# Reading a binding site on a head-to-tail adaptor, one mutation at a time

An aspartate on a strand is the most distinctive residue of this site: a negative charge beside a histidine, with greasy side chains close by. What should a binder place against it, and against its neighbors? The target is a head-to-tail adaptor from Microbacteriaceae, a type of protein that helps join the head of a tailed virus to its tail. The binder is a 65-residue minibinder.

Target: MPSEEPDLLFNRAEIQEITNREMRDEQADALAVLATSAVRDYCGWRIAKRKVEVLHLTPRRGSRLLFLPTLKLHDITAVTVGGVNVDPDDIDWDHTGVLEVRGRYAWPTRRRSIAVTIDHGHPATPGGIAQAIAASVARGALVPAGGIAAESAVGQSYTYSRTSSGLAAGAMFVRDELERLDPHRLPVSR
Starting design: MTIKEIRELLEKEFNEFKATYFAREFVRFQSRIEEKLGKDLSDEEIKKMVEDFIKELKKKQEENQ

Predicted complex (target, then binder):
Amino acid sequence: MPSEEPDLLFNRAEIQEITNREMRDEQADALAVLATSAVRDYCGWRIAKRKVEVLHLTPRRGSRLLFLPTLKLHDITAVTVGGVNVDPDDIDWDHTGVLEVRGRYAWPTRRRSIAVTIDHGHPATPGGIAQAIAASVARGALVPAGGIAAESAVGQSYTYSRTSSGLAAGAMFVRDELERLDPHRLPVSR
Amino acid sequence: MTIKEIRELLEKEFNEFKATYFAREFVRFQSRIEEKLGKDLSDEEIKKMVEDFIKELKKKQEENQ
């Protein structure tokens, strides 16, 4: 069985390194989860680390284009429409995550769901994301639940801030930090 | 003209991350125009549109500095 590792942009050790902070294992894990959630909520996709996964999509009616929720596509190993295989060689694509059927009128209608097996994501989390997280932590906005101040000798307990899970992602980054995230943000579909 | 070719034109002017982002915006825009026209744009028309898109993007960068 493959290992069940947490799906994080930065693991325990990495989050301490990029923020230049030592903290208890529980605090580092909580910050890693919070930072991952905040960035992914803003950007709209997993970003990193590289993974093979199956996506289920419904194309827009009448479109030859299918926009995958990824900006770093390495390979397409399988495509099915209503359970029927489509040869990946019939698809024009690159790492942008936009798929176009060659010589075809359009992707099938909504009643025929599309399943795409892809290898995607950055092998390592981009440095601009590390910089945005580090800056937000330094400003005291992105903190683990319970906060470091709650580590005082009083009661010898650790508490995390009441920061909501992911809903405050935009509030945790200022404009300069968001500008570092923006190149990794999935463009909004219209 | 392929999605890869469009992205490669953008990579001449922008880093890999921005070029990827902008390529997705461009092909969505191209697709909408083709839907309204009821026909595909020629490679020459697409190249001109990409060049104009790059000029607009660079103008916005200068205005934000």

The aspartate is D94 of the target, followed by H95 and T96. Nearby strands supply L65, F67 and V98, and a loop supplies R185, P187 and S189. The binder meets this surface with helix 1, which begins near position 3, and the longer helix 2, which carries positions 16 to 35. Every structure and every binding outcome below was computed by a structure prediction model; none was measured.

1. Helix 2 of the binder carries a tyrosine at position 21. What does Y to D there do? The mutant is predicted to bind far more weakly than the starting design, which stays the best design so far. Y21 packs on the target's R185 and P187, and with D21 the model finds no dependable way to dock the binder. A likely reason is that aspartate lacks the broad aromatic ring that covers P187.

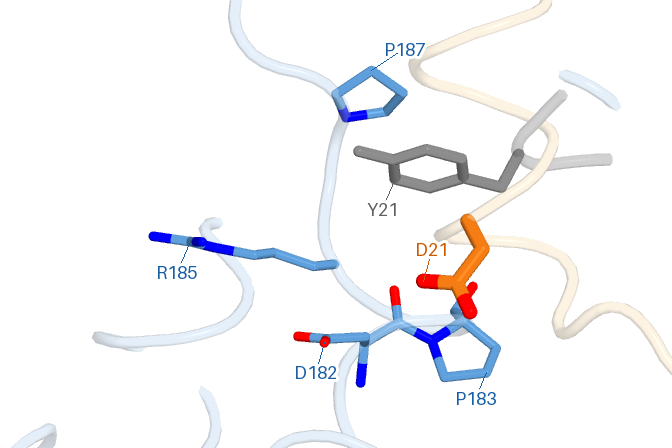
Y to D at position 21 of the binder, near target residues D182, P183, R185 and P187, with the old side chain gray, the new one orange and the target blue; the mutant is laid onto the earlier design's pose. In every panel, a dashed line is a polar contact in that particular model; a bond that most other predictions lack is treated as absent in the text.

2. On helix 1, can the charge at position 7 be reversed, R to E? This mutant is predicted to bind far more weakly, and the starting design is kept. R7 forms a salt bridge with the target's D94 and packs on D94, H95 and T96. E7 has no reliable placement, probably because it would set a negative charge against that of D94.

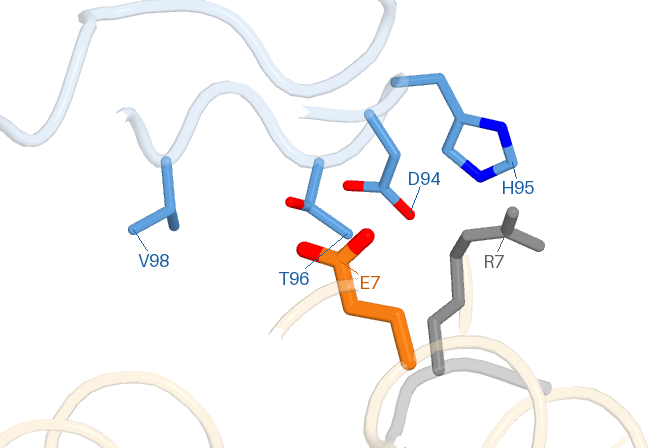
R to E at position 7 of the binder, near target residues D94, H95, T96 and V98, laid onto the earlier design's pose.

3. What if the charge is kept and only the side chain changes, R to K at position 28 of helix 2? The mutant is predicted to bind about as tightly as the best design so far, so the mutation is not carried forward. R28 packs on F67 and S189 of the target, with the like charge of R60 close by. K28 still packs on F67, adds V188 and R190, and hydrogen-bonds to the backbone of V188. Both side chains are long and positive, which may be why little changes.

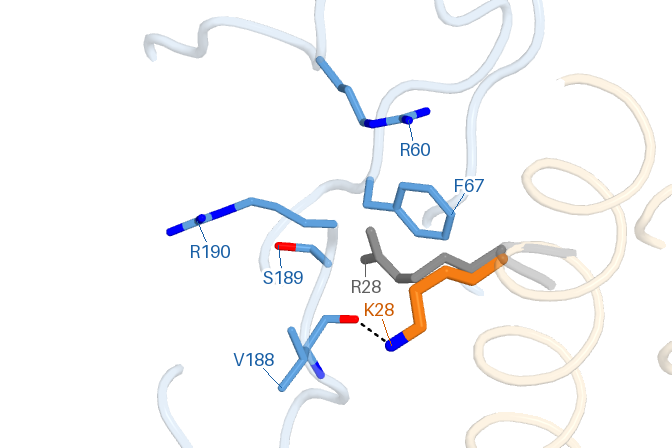
R to K at position 28 of the binder, near target residues F67, R60, V188, S189 and R190.

4. At the start of helix 2, does a large aromatic serve better than an acid, E to W at position 16? It is predicted to bind far more weakly, and the starting design remains the best so far. E16 makes a salt bridge with the target's K72. Tryptophan has no charge to offer that lysine, a plausible cause of the loss, and the model gives W16 no trustworthy position.

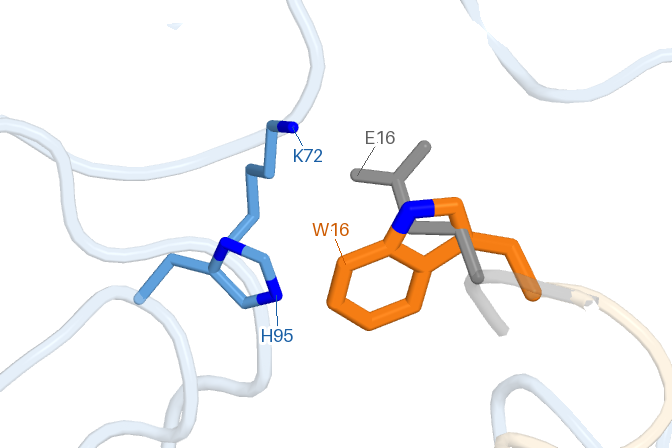
E to W at position 16 of the binder, near target residues K72 and H95, laid onto the earlier design's pose.

5. Three mutations now arrive together: T to S at position 2, in the loop before helix 1, and R to L at position 24 and S to A at position 31, both on helix 2. How does the trio do? It is predicted to bind far more weakly and is dropped. T2 packs on D92 of the target and S31 on L65. R24 does much more: it packs on F67, L71, T96, V98 and P187, and its side chain hydrogen-bonds to the backbone of L68, T70, T96 and G97. Leucine cannot make those hydrogen bonds, which may matter, but the trio does not show which mutation is to blame.

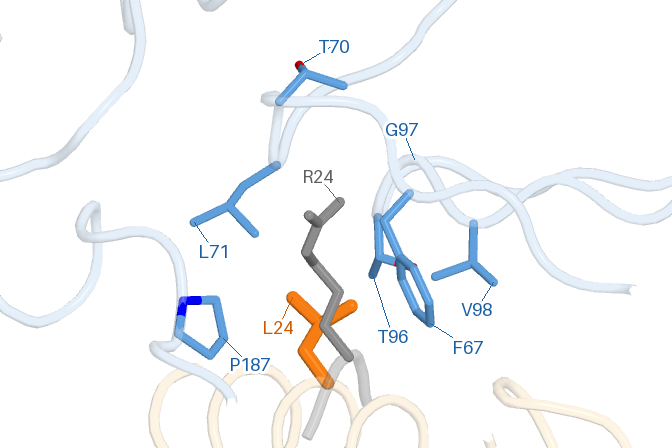
R to L at position 24 of the binder, near target residues F67, T70, L71, T96, G97, V98 and P187.

6. Would a gentler change at position 24, R to K, survive alongside I to T at position 3 and F to Y at position 17? This mutant too is predicted to bind far more weakly, so the starting design stands. I3 packs on the target's V98 and its backbone hydrogen-bonds to D92, while F17 packs on H122, P126 and H184. K24 keeps the charge of R24 but has fewer groups for hydrogen bonding, and T3 is more polar than isoleucine. Either could contribute; the trio cannot separate them.

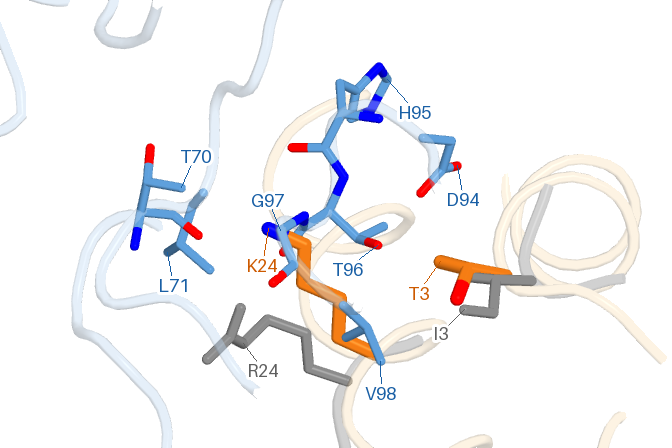
R to K at position 24 and I to T at position 3 of the binder, near target residues T70, L71, D94, H95, T96, G97 and V98, laid onto the earlier design's pose.

7. Can greasy side chains be reshaped, with L to F at position 10 on helix 1, and V to I at position 27 and R to M at position 28 on helix 2? The mutant is predicted to bind far more weakly and is set aside. L10 has no steady contact with the target, V27 packs on L65, F67 and V98, and R28 sits on F67 and S189. Methionine gives up the positive charge that lysine kept at position 28, one possible factor among three untested ones.

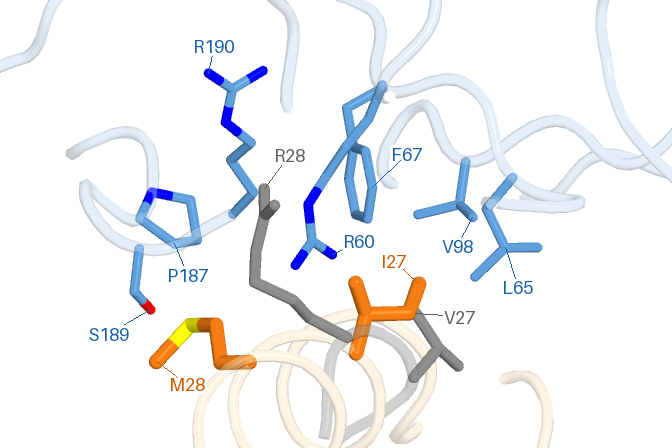
V to I at position 27 and R to M at position 28 of the binder, near target residues R60, L65, F67, V98, P187, S189 and R190.

8. How does position 17 on helix 2 take a charge, F to D, on its own? The mutant is predicted to bind more weakly, though the drop is not among the largest, and the starting design is kept. F17 packs on the target's H122, P126 and H184, whereas D17 keeps only H184. The smaller, charged side chain probably offers too little surface to cover the rest.

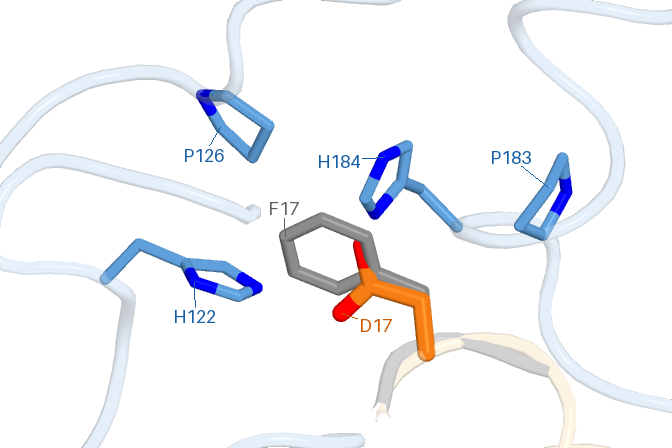
F to D at position 17 of the binder, near target residues H122, P126, P183 and H184.

9. And if the ring stays, F to Y at position 17? Now the mutant is predicted to bind about as tightly as the best design so far, which is left unchanged. Y17 packs on the same H122, P126 and H184, consistent with the aromatic ring being the part that counts. Elsewhere V27 loses its packing on F67 and V98, without a visible cost in the predicted outcome.

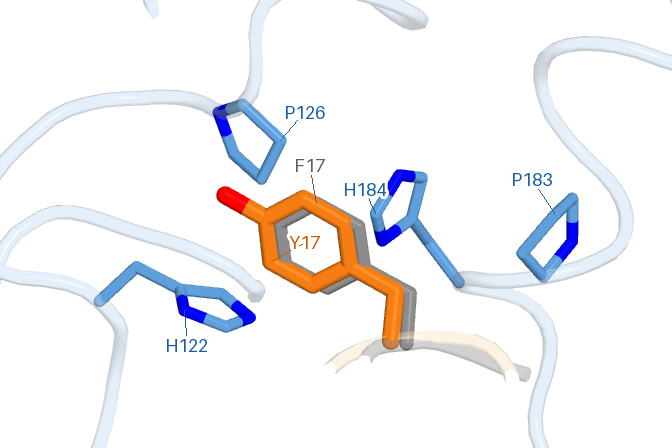
F to Y at position 17 of the binder, near target residues H122, P126, P183 and H184.

10. What does trimming a single carbon do, I to V at position 3 of helix 1? The mutant is predicted to bind more tightly, and V3 is carried forward in the new best design so far. V3 packs on T96 and V98 of the target, but the backbone hydrogen bond to D92 is gone, as are the packing of T2 on D92 and of R7 on D94. These contacts do not explain the gain.

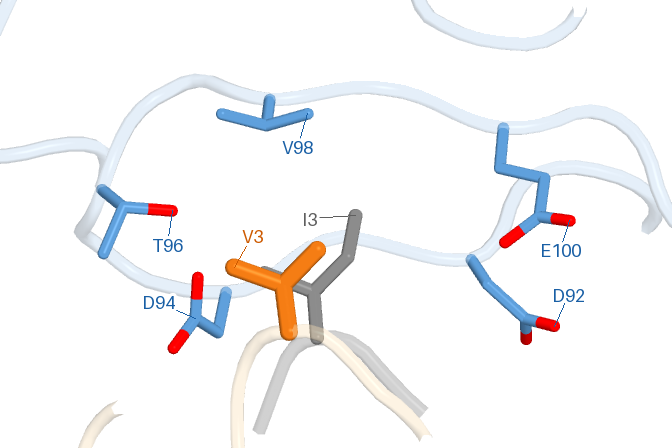
I to V at position 3 of the binder, near target residues D92, D94, T96, V98 and E100.

11. With V3 in place, can helix 2 lose three large side chains at once: F to I at position 17, Y to I at position 21 and R to A at position 24? It is predicted to bind far more weakly, and the V3 design is kept. F17 and Y21 lose their rings, and A24 is too short and nonpolar to replace the packing and hydrogen bonds of R24. Any of these could be responsible.

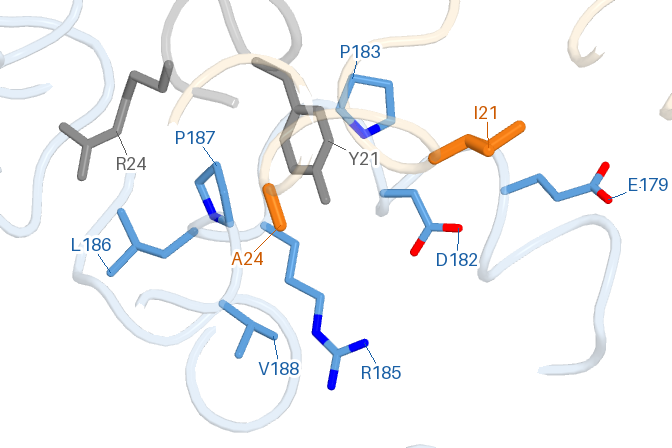
Y to I at position 21 and R to A at position 24 of the binder, near target residues E179, D182, P183, R185, L186, P187 and V188, laid onto the earlier design's pose.

12. Are conservative polar swaps safer: R to K at position 7, R to Q at position 24 and E to Q at position 35, near the middle of helix 2? This mutant is predicted to bind far more weakly and goes no further. In the V3 design, R7 bridges to D94 and hydrogen-bonds to H95, and E35 forms a salt bridge with the target's R61. Glutamine removes the charge at positions 24 and 35, a possible reason, though the three are not separated.

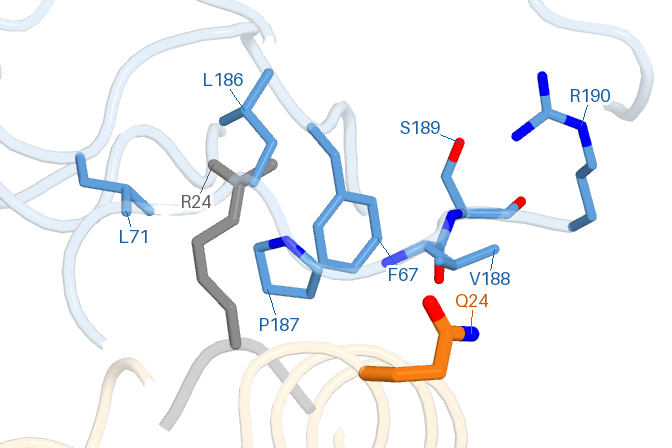
R to Q at position 24 of the binder, near target residues F67, L71, L186, P187, V188, S189 and R190, laid onto the earlier design's pose.

13. What of a greasier helix 2, with T to A at position 20, Y to F at position 21 and R to L at position 24? The prediction is again far weaker binding, so the V3 design remains. T20 packs on L71, H95 and T96 and hydrogen-bonds to H95, which alanine's side chain cannot do. F21 keeps a ring, so the loss may well lie at position 20 or 24, but that is not settled.

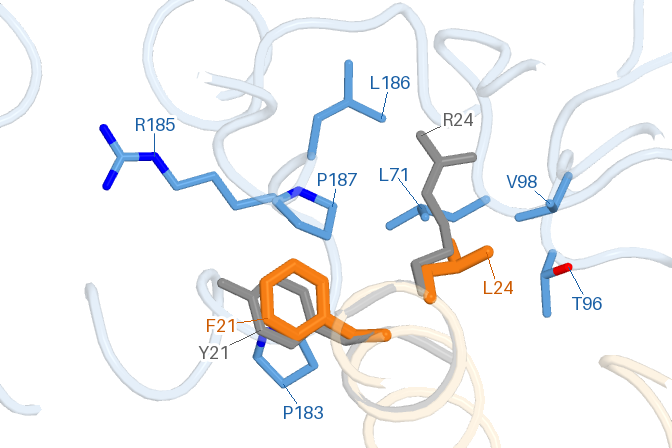
Y to F at position 21 and R to L at position 24 of the binder, near target residues L71, T96, V98, P183, R185, L186 and P187, laid onto the earlier design's pose.

14. If R24 is left alone, can its surroundings change: K to L at position 4 on helix 1, with Y to W at position 21 and R to I at position 28 on helix 2? The mutant is predicted to bind far more weakly and is discarded. K4 packs on the target's D94, so two positive charges disappear, K4 and R28, while position 21 gains a bulkier ring. Losing the charge near D94 may hurt, but no single mutation can be blamed.

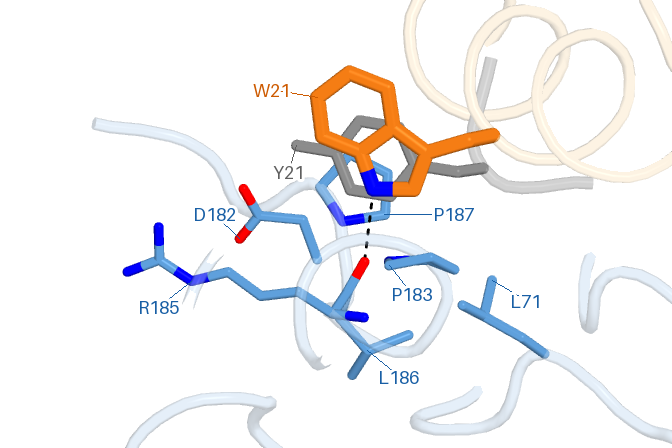
Y to W at position 21 of the binder, near target residues L71, D182, P183, R185, L186 and P187.

15. What happens when position 24 is tested alone, R to F? It is predicted to bind far more weakly, and the V3 design still leads. Here the loss belongs to one mutation. Phenylalanine is large and could pack, but it can neither carry the charge nor make the hydrogen bonds that R24 makes to the target's backbone, which is the likely problem.

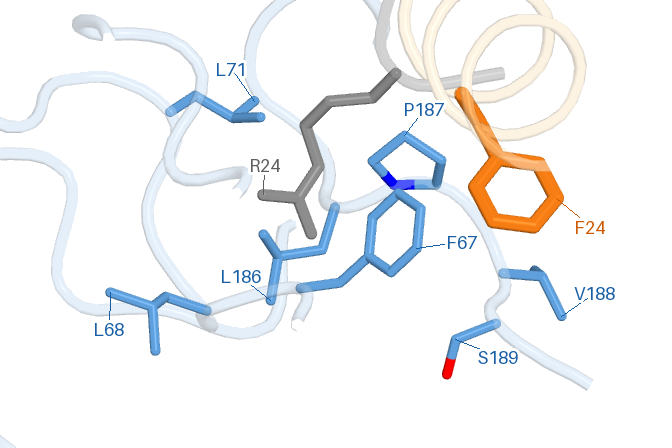
R to F at position 24 of the binder, near target residues F67, L68, L71, L186, P187, V188 and S189, laid onto the earlier design's pose.

16. Can R to Q at position 7 and T to H at position 20 work beside R to L at position 24? This mutant is predicted to bind far more weakly, leaving the best design so far as it was. Q7 gives up the charge that pairs with D94, H20 is much bulkier than threonine, and L24 loses the hydrogen bonds of R24. The last fits the result of R to F, but the other two may add to the damage.

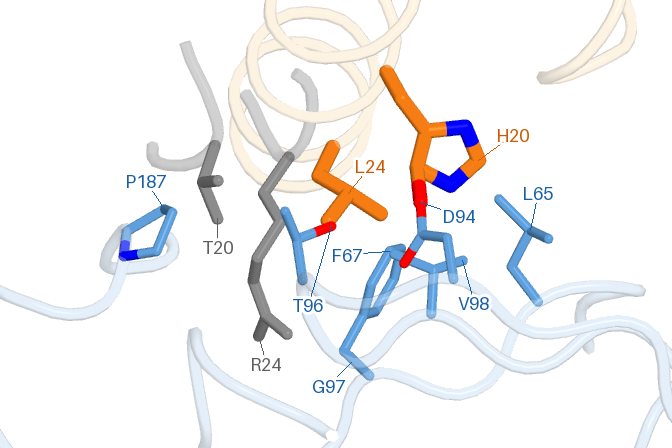
T to H at position 20 and R to L at position 24 of the binder, near target residues L65, F67, D94, T96, G97, V98 and P187.

17. Finally, what do R to F at position 7 on helix 1, with A to I at position 23 and E to K at position 34 on helix 2, do together? The mutant is predicted to bind more tightly, and all three mutations are carried forward. F7 gives up the salt bridge with D94 yet still packs on H95 and T96. I23 packs on V98, where A23 made almost no contact, and K34 trades E34's bridge to R64 for one to E100. The binder also shifts: V3 regains its backbone hydrogen bond to D92, while F17 leaves H122 and P126. Added greasy surface may help, but the gain cannot be assigned to one mutation.

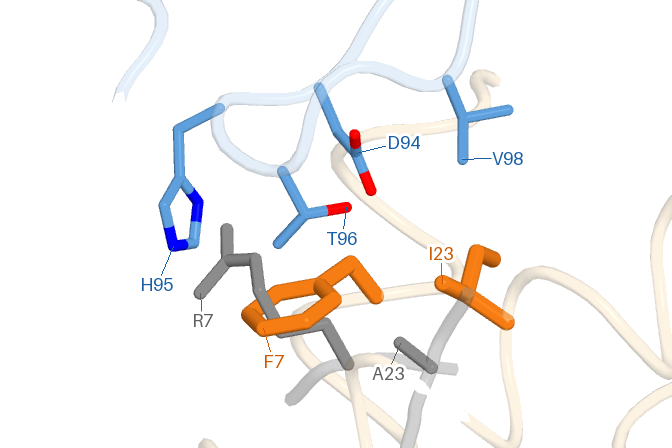
R to F at position 7 and A to I at position 23 of the binder, near target residues D94, H95, T96 and V98.

The last mutant is the best overall. It carries V3, F7, I23 and K34, and is predicted to bind far more tightly than the starting design.

Final design: MTVKEIFELLEKEFNEFKATYFIREFVRFQSRIKEKLGKDLSDEEIKKMVEDFIKELKKKQEENQ

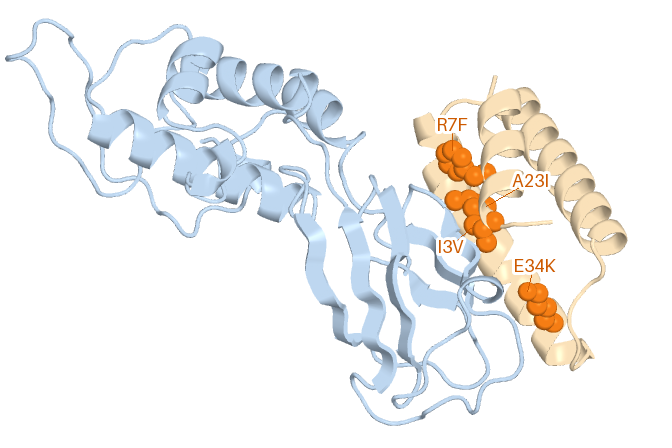
The whole final complex, with the target in pale blue, the binder in pale orange and the side chains that differ from the starting design as orange spheres.

What does this target want from a binder? Above all, the predictions favor an arginine at position 24, reaching the backbone around T96 while packing on F67, V98 and P187. Phenylalanine fails there alone, and every mutant with leucine, lysine, alanine or glutamine there fails too, though always in company. Position 21 favors an aromatic: aspartate fails alone, while phenylalanine, tryptophan and isoleucine remain unresolved. Position 17 accepts phenylalanine or tyrosine and disfavors aspartate.

Near V98, small greasy side chains do well: valine at position 3, valine at 27 and, as part of a winning trio, isoleucine at 23. Position 7 faces D94 and H95, where glutamate is disfavored; arginine works, and phenylalanine appears in the best design, so a positive charge is not essential there. Position 28 takes arginine or lysine, and uncharged replacements appear only in failed groups. At position 16, glutamate is favored over tryptophan. Lysine at position 34 can pair with E100, though its own share of the gain is unknown.

The predictions advise against placing an acid beside D94, giving up the rings at positions 17 and 21 for aspartate, or trading the hydrogen bonds of R24 for grease.